A glutamate lies between a phenylalanine and a leucine on one strand of an ArsR family transcriptional regulator from Halobacteria, a negative charge in the middle of an otherwise oily stretch. That strand and the helices beside it formed the site for a 78-residue minibinder. The structures and binding effects described here were all computed, and none was measured.

Target sequence: MSDNAVSEEPDVADVVGLLDDEHVRSILVATSAEPLSAKELGEHCDLSVSSIYRRVDELCDCALLAERTRPRRDGHHETVYVSTLDRFELTIRDGELDWTIDRTESDPADELSRMWGQL

Starting binder: KKKLYIYFDVVNEETGKKYRFAAILGEAEPPPGFTLEELERRAEEALKYPPKDPKERSIISKFLKILFRIVLKLLKKQ

In the starting model, the binder's first strand paired with the target strand carrying that glutamate, Glu89, while the binder's second helix lay across the target's Val12, Val16, Leu19 and Leu97. Each mutant was compared with the parent sequence, meaning the best design up to that point.

## Mutant 1: K62W

K62W reduced predicted binding. In the parent, Lys62 on the binder's second helix rested against the target's Val16 and Asp20. Lysine suits such a boundary, offering a hydrocarbon stem to the valine and a positive tip near the acid. Tryptophan may have been too bulky, but the mutant could not be placed reliably enough to tell.

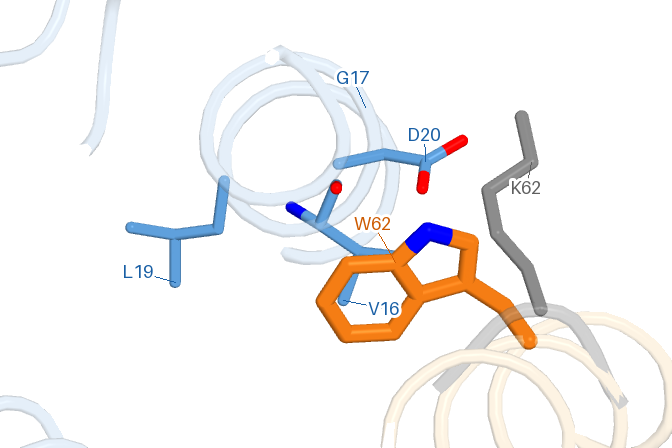
K62W near the target's Val16, Leu19 and Asp20, with the old side chain in gray, the new one in orange and target residues in blue. These views use one predicted model apiece and draw its polar contacts as dashes; a bond that most other predictions lack is treated as absent in the text.

## Mutant 2: K62E

Predicted affinity also decreased with K62E, and the binder's position was again uncertain. Glutamate kept a flexible side chain but reversed the charge, so repulsion from the target's Asp20 was a plausible cause.

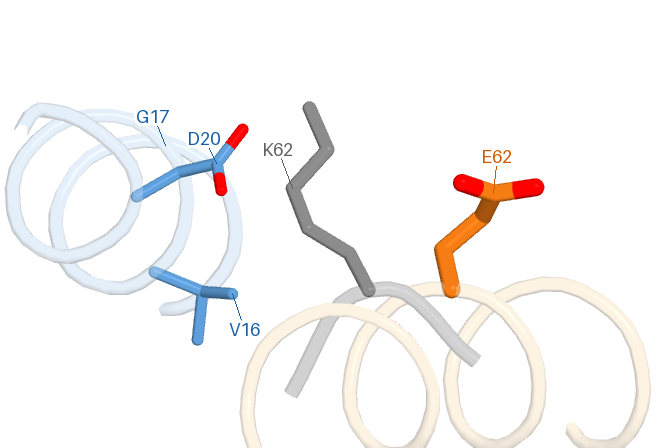
K62E overlaid on the parent's pose, with the target's Val16, Gly17 and Asp20.

## Mutant 3: K2T

With K2T, predicted binding was reduced. Lys2, in the loop before the binder's first strand, had formed a salt bridge with the target's Asp86 and a hydrogen bond to its Thr104. No dependable complex emerged for the mutant. Threonine is polar but short and neutral, and probably could not stand in for lysine.

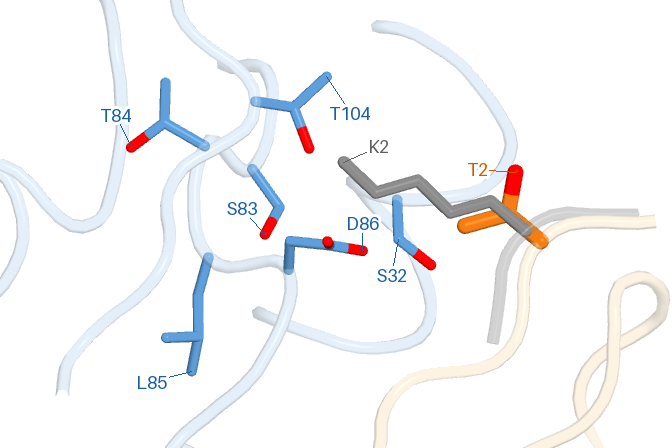
K2T beside the target's Ser32, Ser83, Asp86 and Thr104.

## Mutant 4: K2V

K2V lowered predicted affinity and left the docking unresolved. Valine has neither a charge to pair with the target's Asp86 nor a side-chain donor for its Thr104, which may explain the loss.

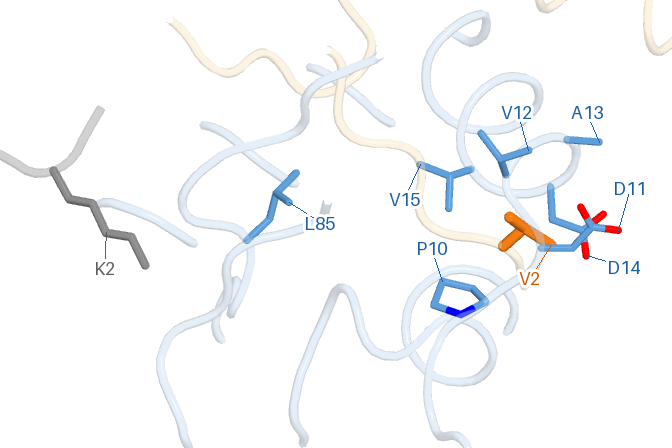
K2V overlaid on the parent's pose, with target residues including Asp11, Val12, Asp14 and Leu85.

## Mutant 5: K2W

Predicted binding was reduced by K2W as well, with no trustworthy placement on the target. Since a large aromatic failed where smaller side chains had also failed, the likely requirement was lysine's combination of reach and positive charge.

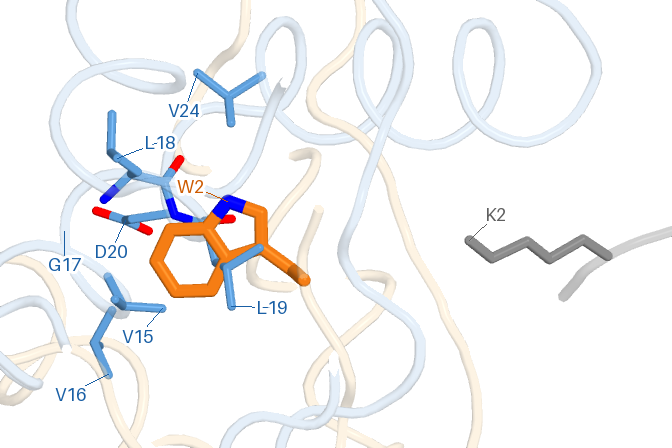
K2W overlaid on the parent's pose, with target residues including Val16, Leu19, Asp20 and Val24.

## Mutant 6: L4I

L4I improved predicted binding. On the binder's first strand, Ile4 touched the same target residues as the leucine had: Leu28, Ser32 and Leu85. The new contacts appeared elsewhere. The binder's Glu13 formed a salt bridge with the target's Arg93, and its Tyr49 and Arg69 made hydrogen bonds to the backbones of the target's Gly95 and Asp20, respectively.

Isoleucine branches close to the backbone and favors strands, so it may have steadied the binder's edge while keeping the hydrophobic contact. This mutant became the parent sequence.

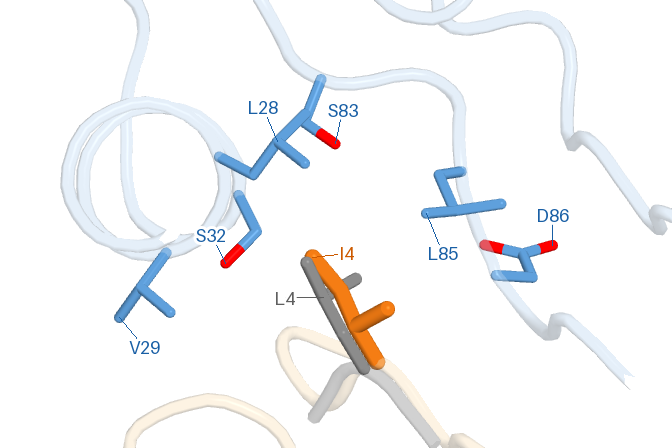
L4I among the target's Leu28, Val29, Ser32 and Leu85.

## Mutant 7: E13W

E13W left predicted binding essentially unchanged. Glu13, in the loop after the binder's first strand, had paired with the target's Arg93 and made a backbone hydrogen bond to Asp94, while also bringing its own charge close to that acid. Tryptophan only grazed Asp94. Nearby, the binder's Val11 lost its backbone bond to the same residue, while its Tyr5 gained contact with the target's Arg87. Relief from repulsion may have offset the losses. The parent was kept.

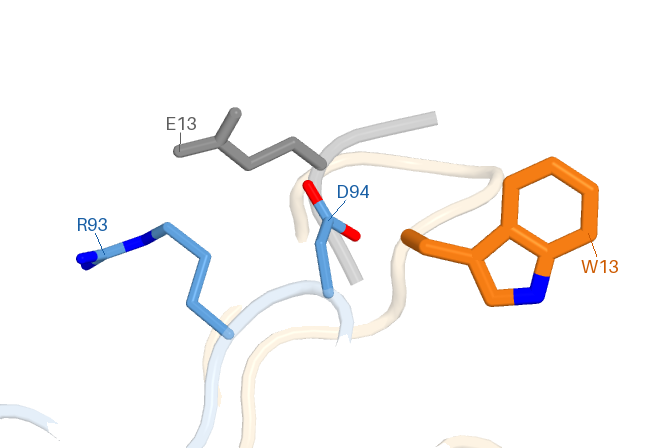
E13W next to the target's Arg93 and Asp94.

## Mutant 8: I66R

Predicted affinity decreased sharply with I66R. Ile66, on the binder's second helix, had sat against the target's Leu19 and Asp20. Although arginine might seem a good partner for the aspartate, the mutant had no convincing bound arrangement. The position probably needed a compact, nonpolar side chain to cover the leucine.

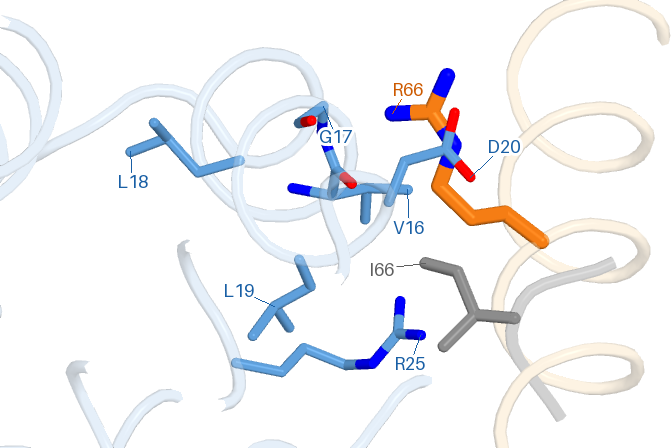
I66R overlaid on the parent's pose, with the target's Val16, Leu19, Asp20 and Arg25.

## Mutant 9: R20L

R20L reduced predicted binding. Arg20 had reached from the binder's second strand to form a salt bridge with the target's Glu89, whereas leucine made no lasting contact with the target. The hydrogen bonds from the binder's Tyr49 and Arg69 also disappeared. New packing by its Tyr5 on the target's Arg87, and its Val10 on Ile92, apparently did not compensate.

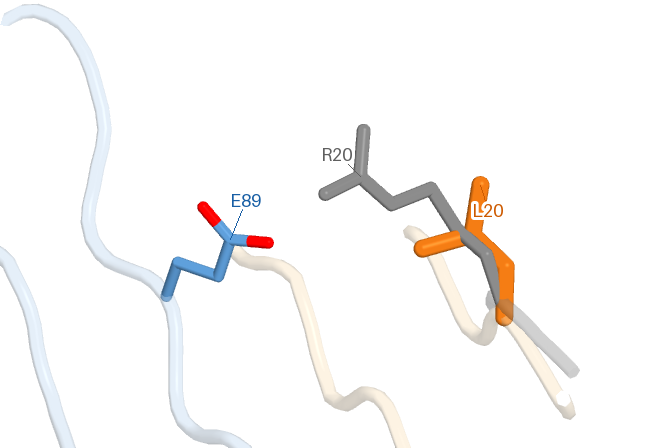
R20L opposite the target's Glu89.

## Mutant 10: I66V

Predicted binding was about the same with I66V. Valine, one carbon smaller, preserved the contacts with the target's Leu19 and Asp20. Set beside the arginine result, this suggested that nonpolar character mattered more here than exact size. The parent retained isoleucine.

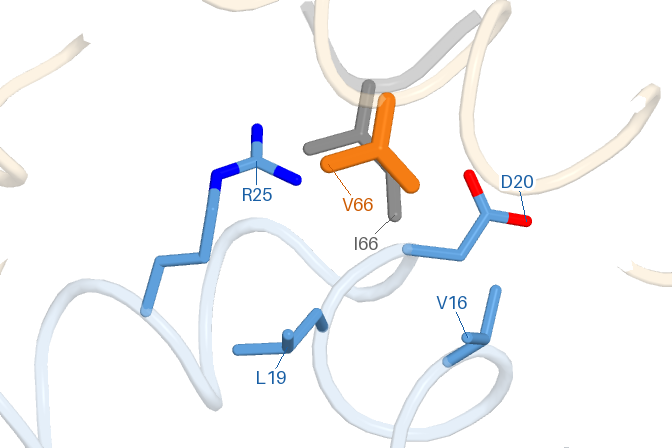
I66V with the target's Val16, Leu19, Asp20 and Arg25.

## Mutant 11: F8D

F8D greatly reduced predicted binding. Phe8 had projected from the binder's first strand onto the target's Leu90 and Ile92, and without it the model gave no reliable complex. Aspartate would remove that hydrophobic cover and put a charge where water could hardly reach it. It is also a poor strand former, which may have added to the cost.

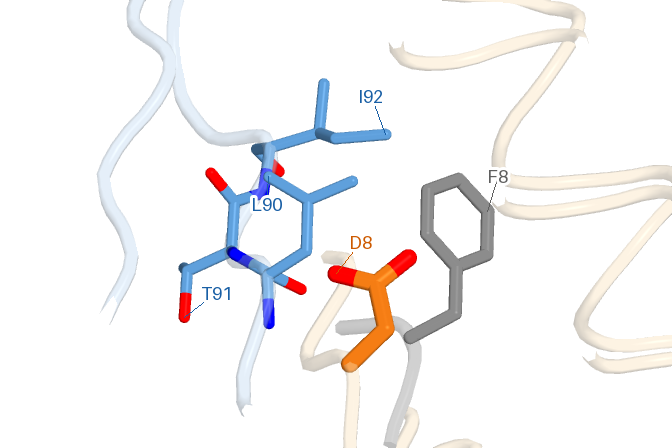
F8D facing the target's Leu90, Thr91 and Ile92.

## Mutant 12: R20K

R20K brought a large decrease in predicted affinity, and the binding geometry became uncertain. Positive charge alone was evidently not enough to replace the binder's Arg20. Arginine's longer reach and broad guanidinium group may have suited the target's Glu89 particularly well, though the contacts did not explain why lysine fared even worse than leucine.

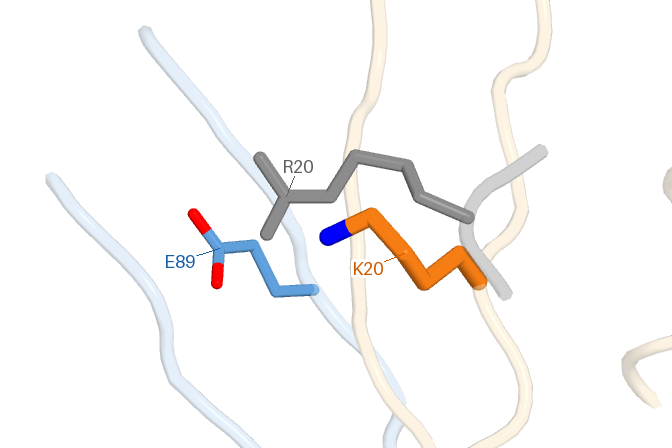
R20K overlaid on the parent's pose, with the target's Glu89.

## Mutant 13: I60K

Predicted binding was strongly reduced by I60K. Ile60, on the binder's second helix, had nestled against the target's Ile92 and Leu97. The mutant could not be docked with confidence, plausibly because lysine brought a charge into a hydrophobic patch with nothing to balance it.

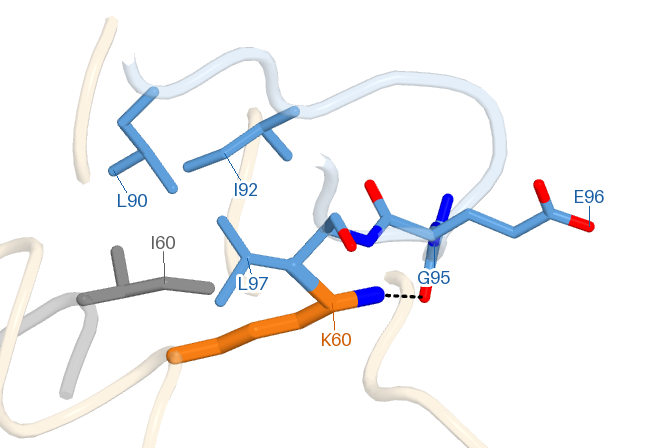
I60K near the target's Leu90, Ile92 and Leu97.

## Mutant 14: I59V

I59V made no appreciable difference to predicted affinity. Like the isoleucine before it, Val59 on the binder's second helix touched the target's Val12, Ala13, Val16 and Leu97. The smaller side chain seemed sufficient for this nonpolar surface, but the replacement was not carried forward.

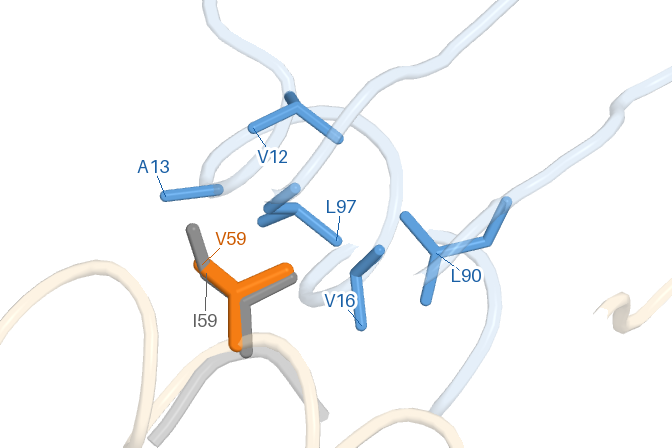
I59V among the target's Val12, Ala13, Val16 and Leu97.

## Mutant 15: I6L/D9N

I6L/D9N increased predicted affinity. Both replacements lay on the binder's first strand. Position 6 only brushed the target's Leu19 and Phe88, before and after. Asp9 had placed a negative charge near the target's Glu89, and Asn9 formed a hydrogen bond with that glutamate instead, while keeping the bond to Thr91 and the backbone pairing with Leu90 and Ile92. The binder's Ile4 lost contact with the target's Ser32.

Exchanging repulsion for a hydrogen bond was an attractive explanation, but neither replacement was tested alone. Both entered the parent sequence.

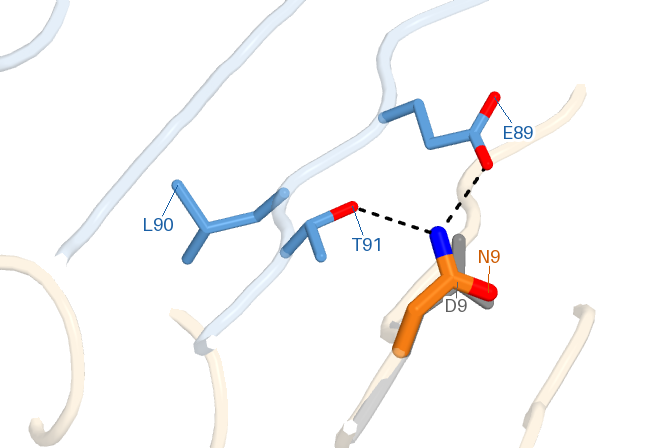
D9N alongside the target's Glu89, Leu90 and Thr91.

## Mutant 16: I4N/K62H

With I4N/K62H, predicted binding was reduced. The binder's Asn4 made hydrogen bonds to the target's Ser32 and the backbone of Leu85, but gave up isoleucine's packing against Leu28 and Leu85. On the binder's helix, His62 kept lysine's contact with the target's Val16 and added a hydrogen bond to Asp20, while Ile59 lost touch with Val16. The new polar bonds may have been worth less than the lost hydrophobic contacts, although the cost could not be assigned to either replacement.

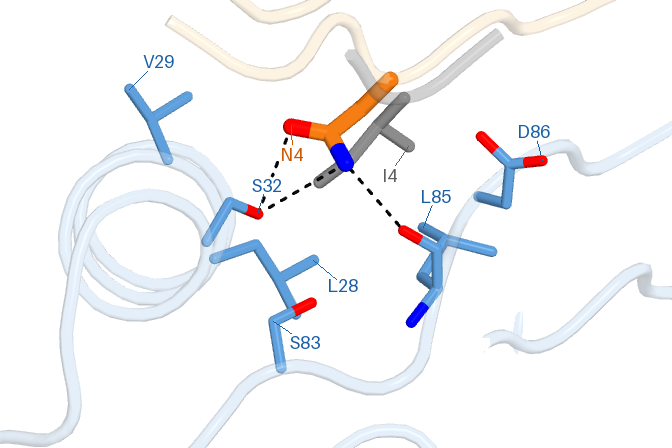
I4N among the target's Leu28, Ser32, Leu85 and Asp86.

## Mutant 17: V11I/E13T

Predicted binding improved with V11I/E13T. On the binder's first strand, Ile11 preserved valine's backbone bonds to the target's Ile92 and Asp94 and its packing on Arg93. In the following loop, Thr13 gave up the salt bridge to Arg93, but kept the backbone bond to Asp94 and added a side-chain hydrogen bond to it, with no competing negative charge.

Tryptophan had also removed that charge without a gain, so a small hydrogen-bonding group may have been the better fit. Ile11 could have contributed too, and the pair was carried forward together.

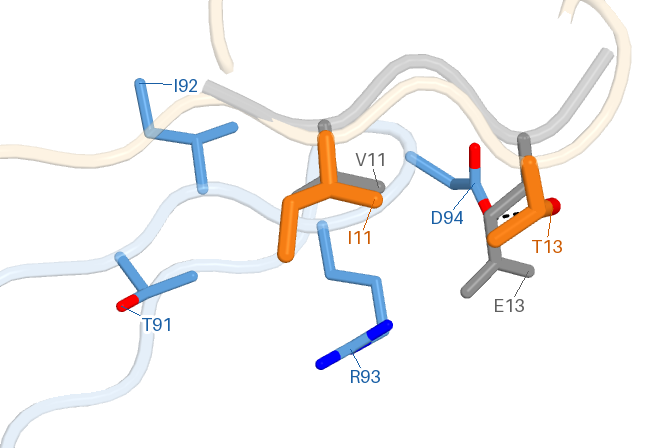
V11I/E13T beside the target's Thr91, Ile92, Arg93 and Asp94.

## Mutant 18: I60V

I60V increased predicted affinity. The binder's Val60 still lay against the target's Ile92 and Leu97, and its loop residue Lys52 now packed on the target's Gly95 and formed a backbone hydrogen bond with it. Unlike lysine at position 60, valine kept the patch nonpolar, and its smaller size may have let the loop settle closer. This mutant became the parent sequence.

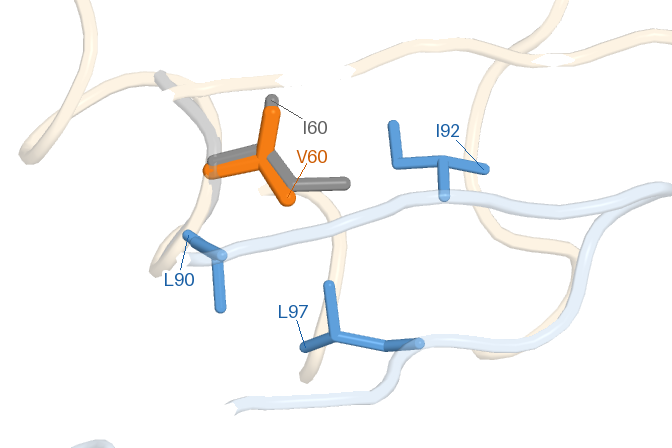
I60V against the target's Leu90, Ile92 and Leu97.

## Mutant 19: F8L/K52L

F8L/K52L reduced predicted binding. The binder's Leu8 still reached the target's Leu90 and Ile92. Its Leu52 kept contact with the target's Gly95 and added Ile92, but the backbone bond to Gly95 was lost, as was packing between the binder's Pro51 and Ile92. A smaller side chain at position 8, a rearranged loop, or both could have been responsible. The parent was kept.

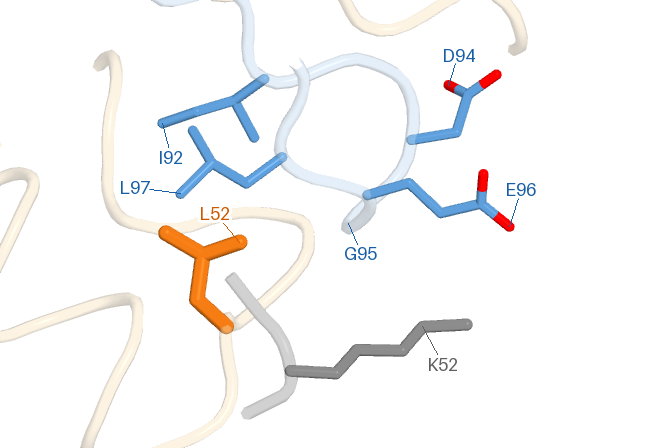
K52L near the target's Ile92, Asp94, Gly95 and Leu97.

## The resulting design

The best design was mutant 18, which carried L4I/I6L/D9N/V11I/E13T/I60V. Its predicted binding was greatly improved over the start, and its interface was modelled with confidence.

Final binder: KKKIYLYFNVINTETGKKYRFAAILGEAEPPPGFTLEELERRAEEALKYPPKDPKERSIVSKFLKILFRIVLKLLKKQ

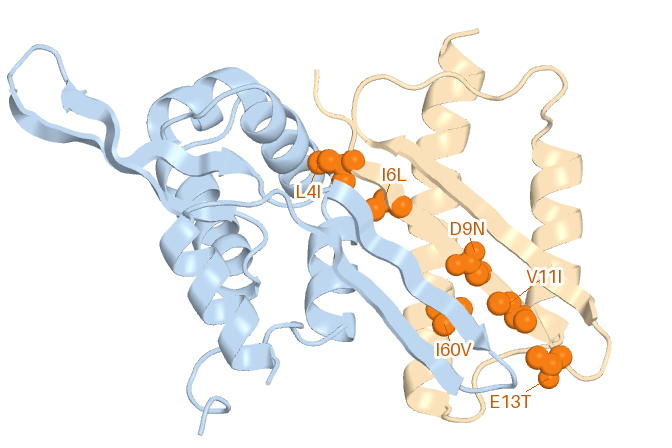
The whole final complex, with the target in pale blue, the binder in pale orange and the side chains that differ from the start as orange spheres.

## What the target wanted

The predictions favored a binder strand paired backbone to backbone with the target from Asp86 to Asp94, through binder positions 5, 7, 9 and 11. Hydrophobic side chains supported that pairing, with the binder's Ile4 on the target's Leu28 and Leu85, and its Phe8 on Leu90 and Ile92. Along the binder's helix, Ile59, Val60, Phe63 and Ile66 covered the surface formed by the target's Val12, Val16, Leu19, Phe88, Ile92 and Leu97. Valine was adequate at binder positions 59 and 66 and preferred at 60, while Phe63 was never varied.

Around this core, the predictions favored particular polar side chains. The binder's Arg20 paired with the target's Glu89, and Lys62 lay by Val16 and Asp20. Lys2 outperformed every replacement tried, although in the final model it bonded to the target's Ser83 backbone and Thr104 and no longer paired with Asp86. Neutral hydrogen-bonding residues, the binder's Asn9 and Thr13, appeared to suit the target's Glu89 and Asp94, though each arrived with a second replacement.

The largest predicted losses came from putting charges into the hydrophobic contacts at binder positions 8, 60 and 66, and from exchanging Arg20 for lysine. The models also argued against placing an acid by the target's Asp20 and, more tentatively, against trading hydrophobic packing for extra hydrogen bonds.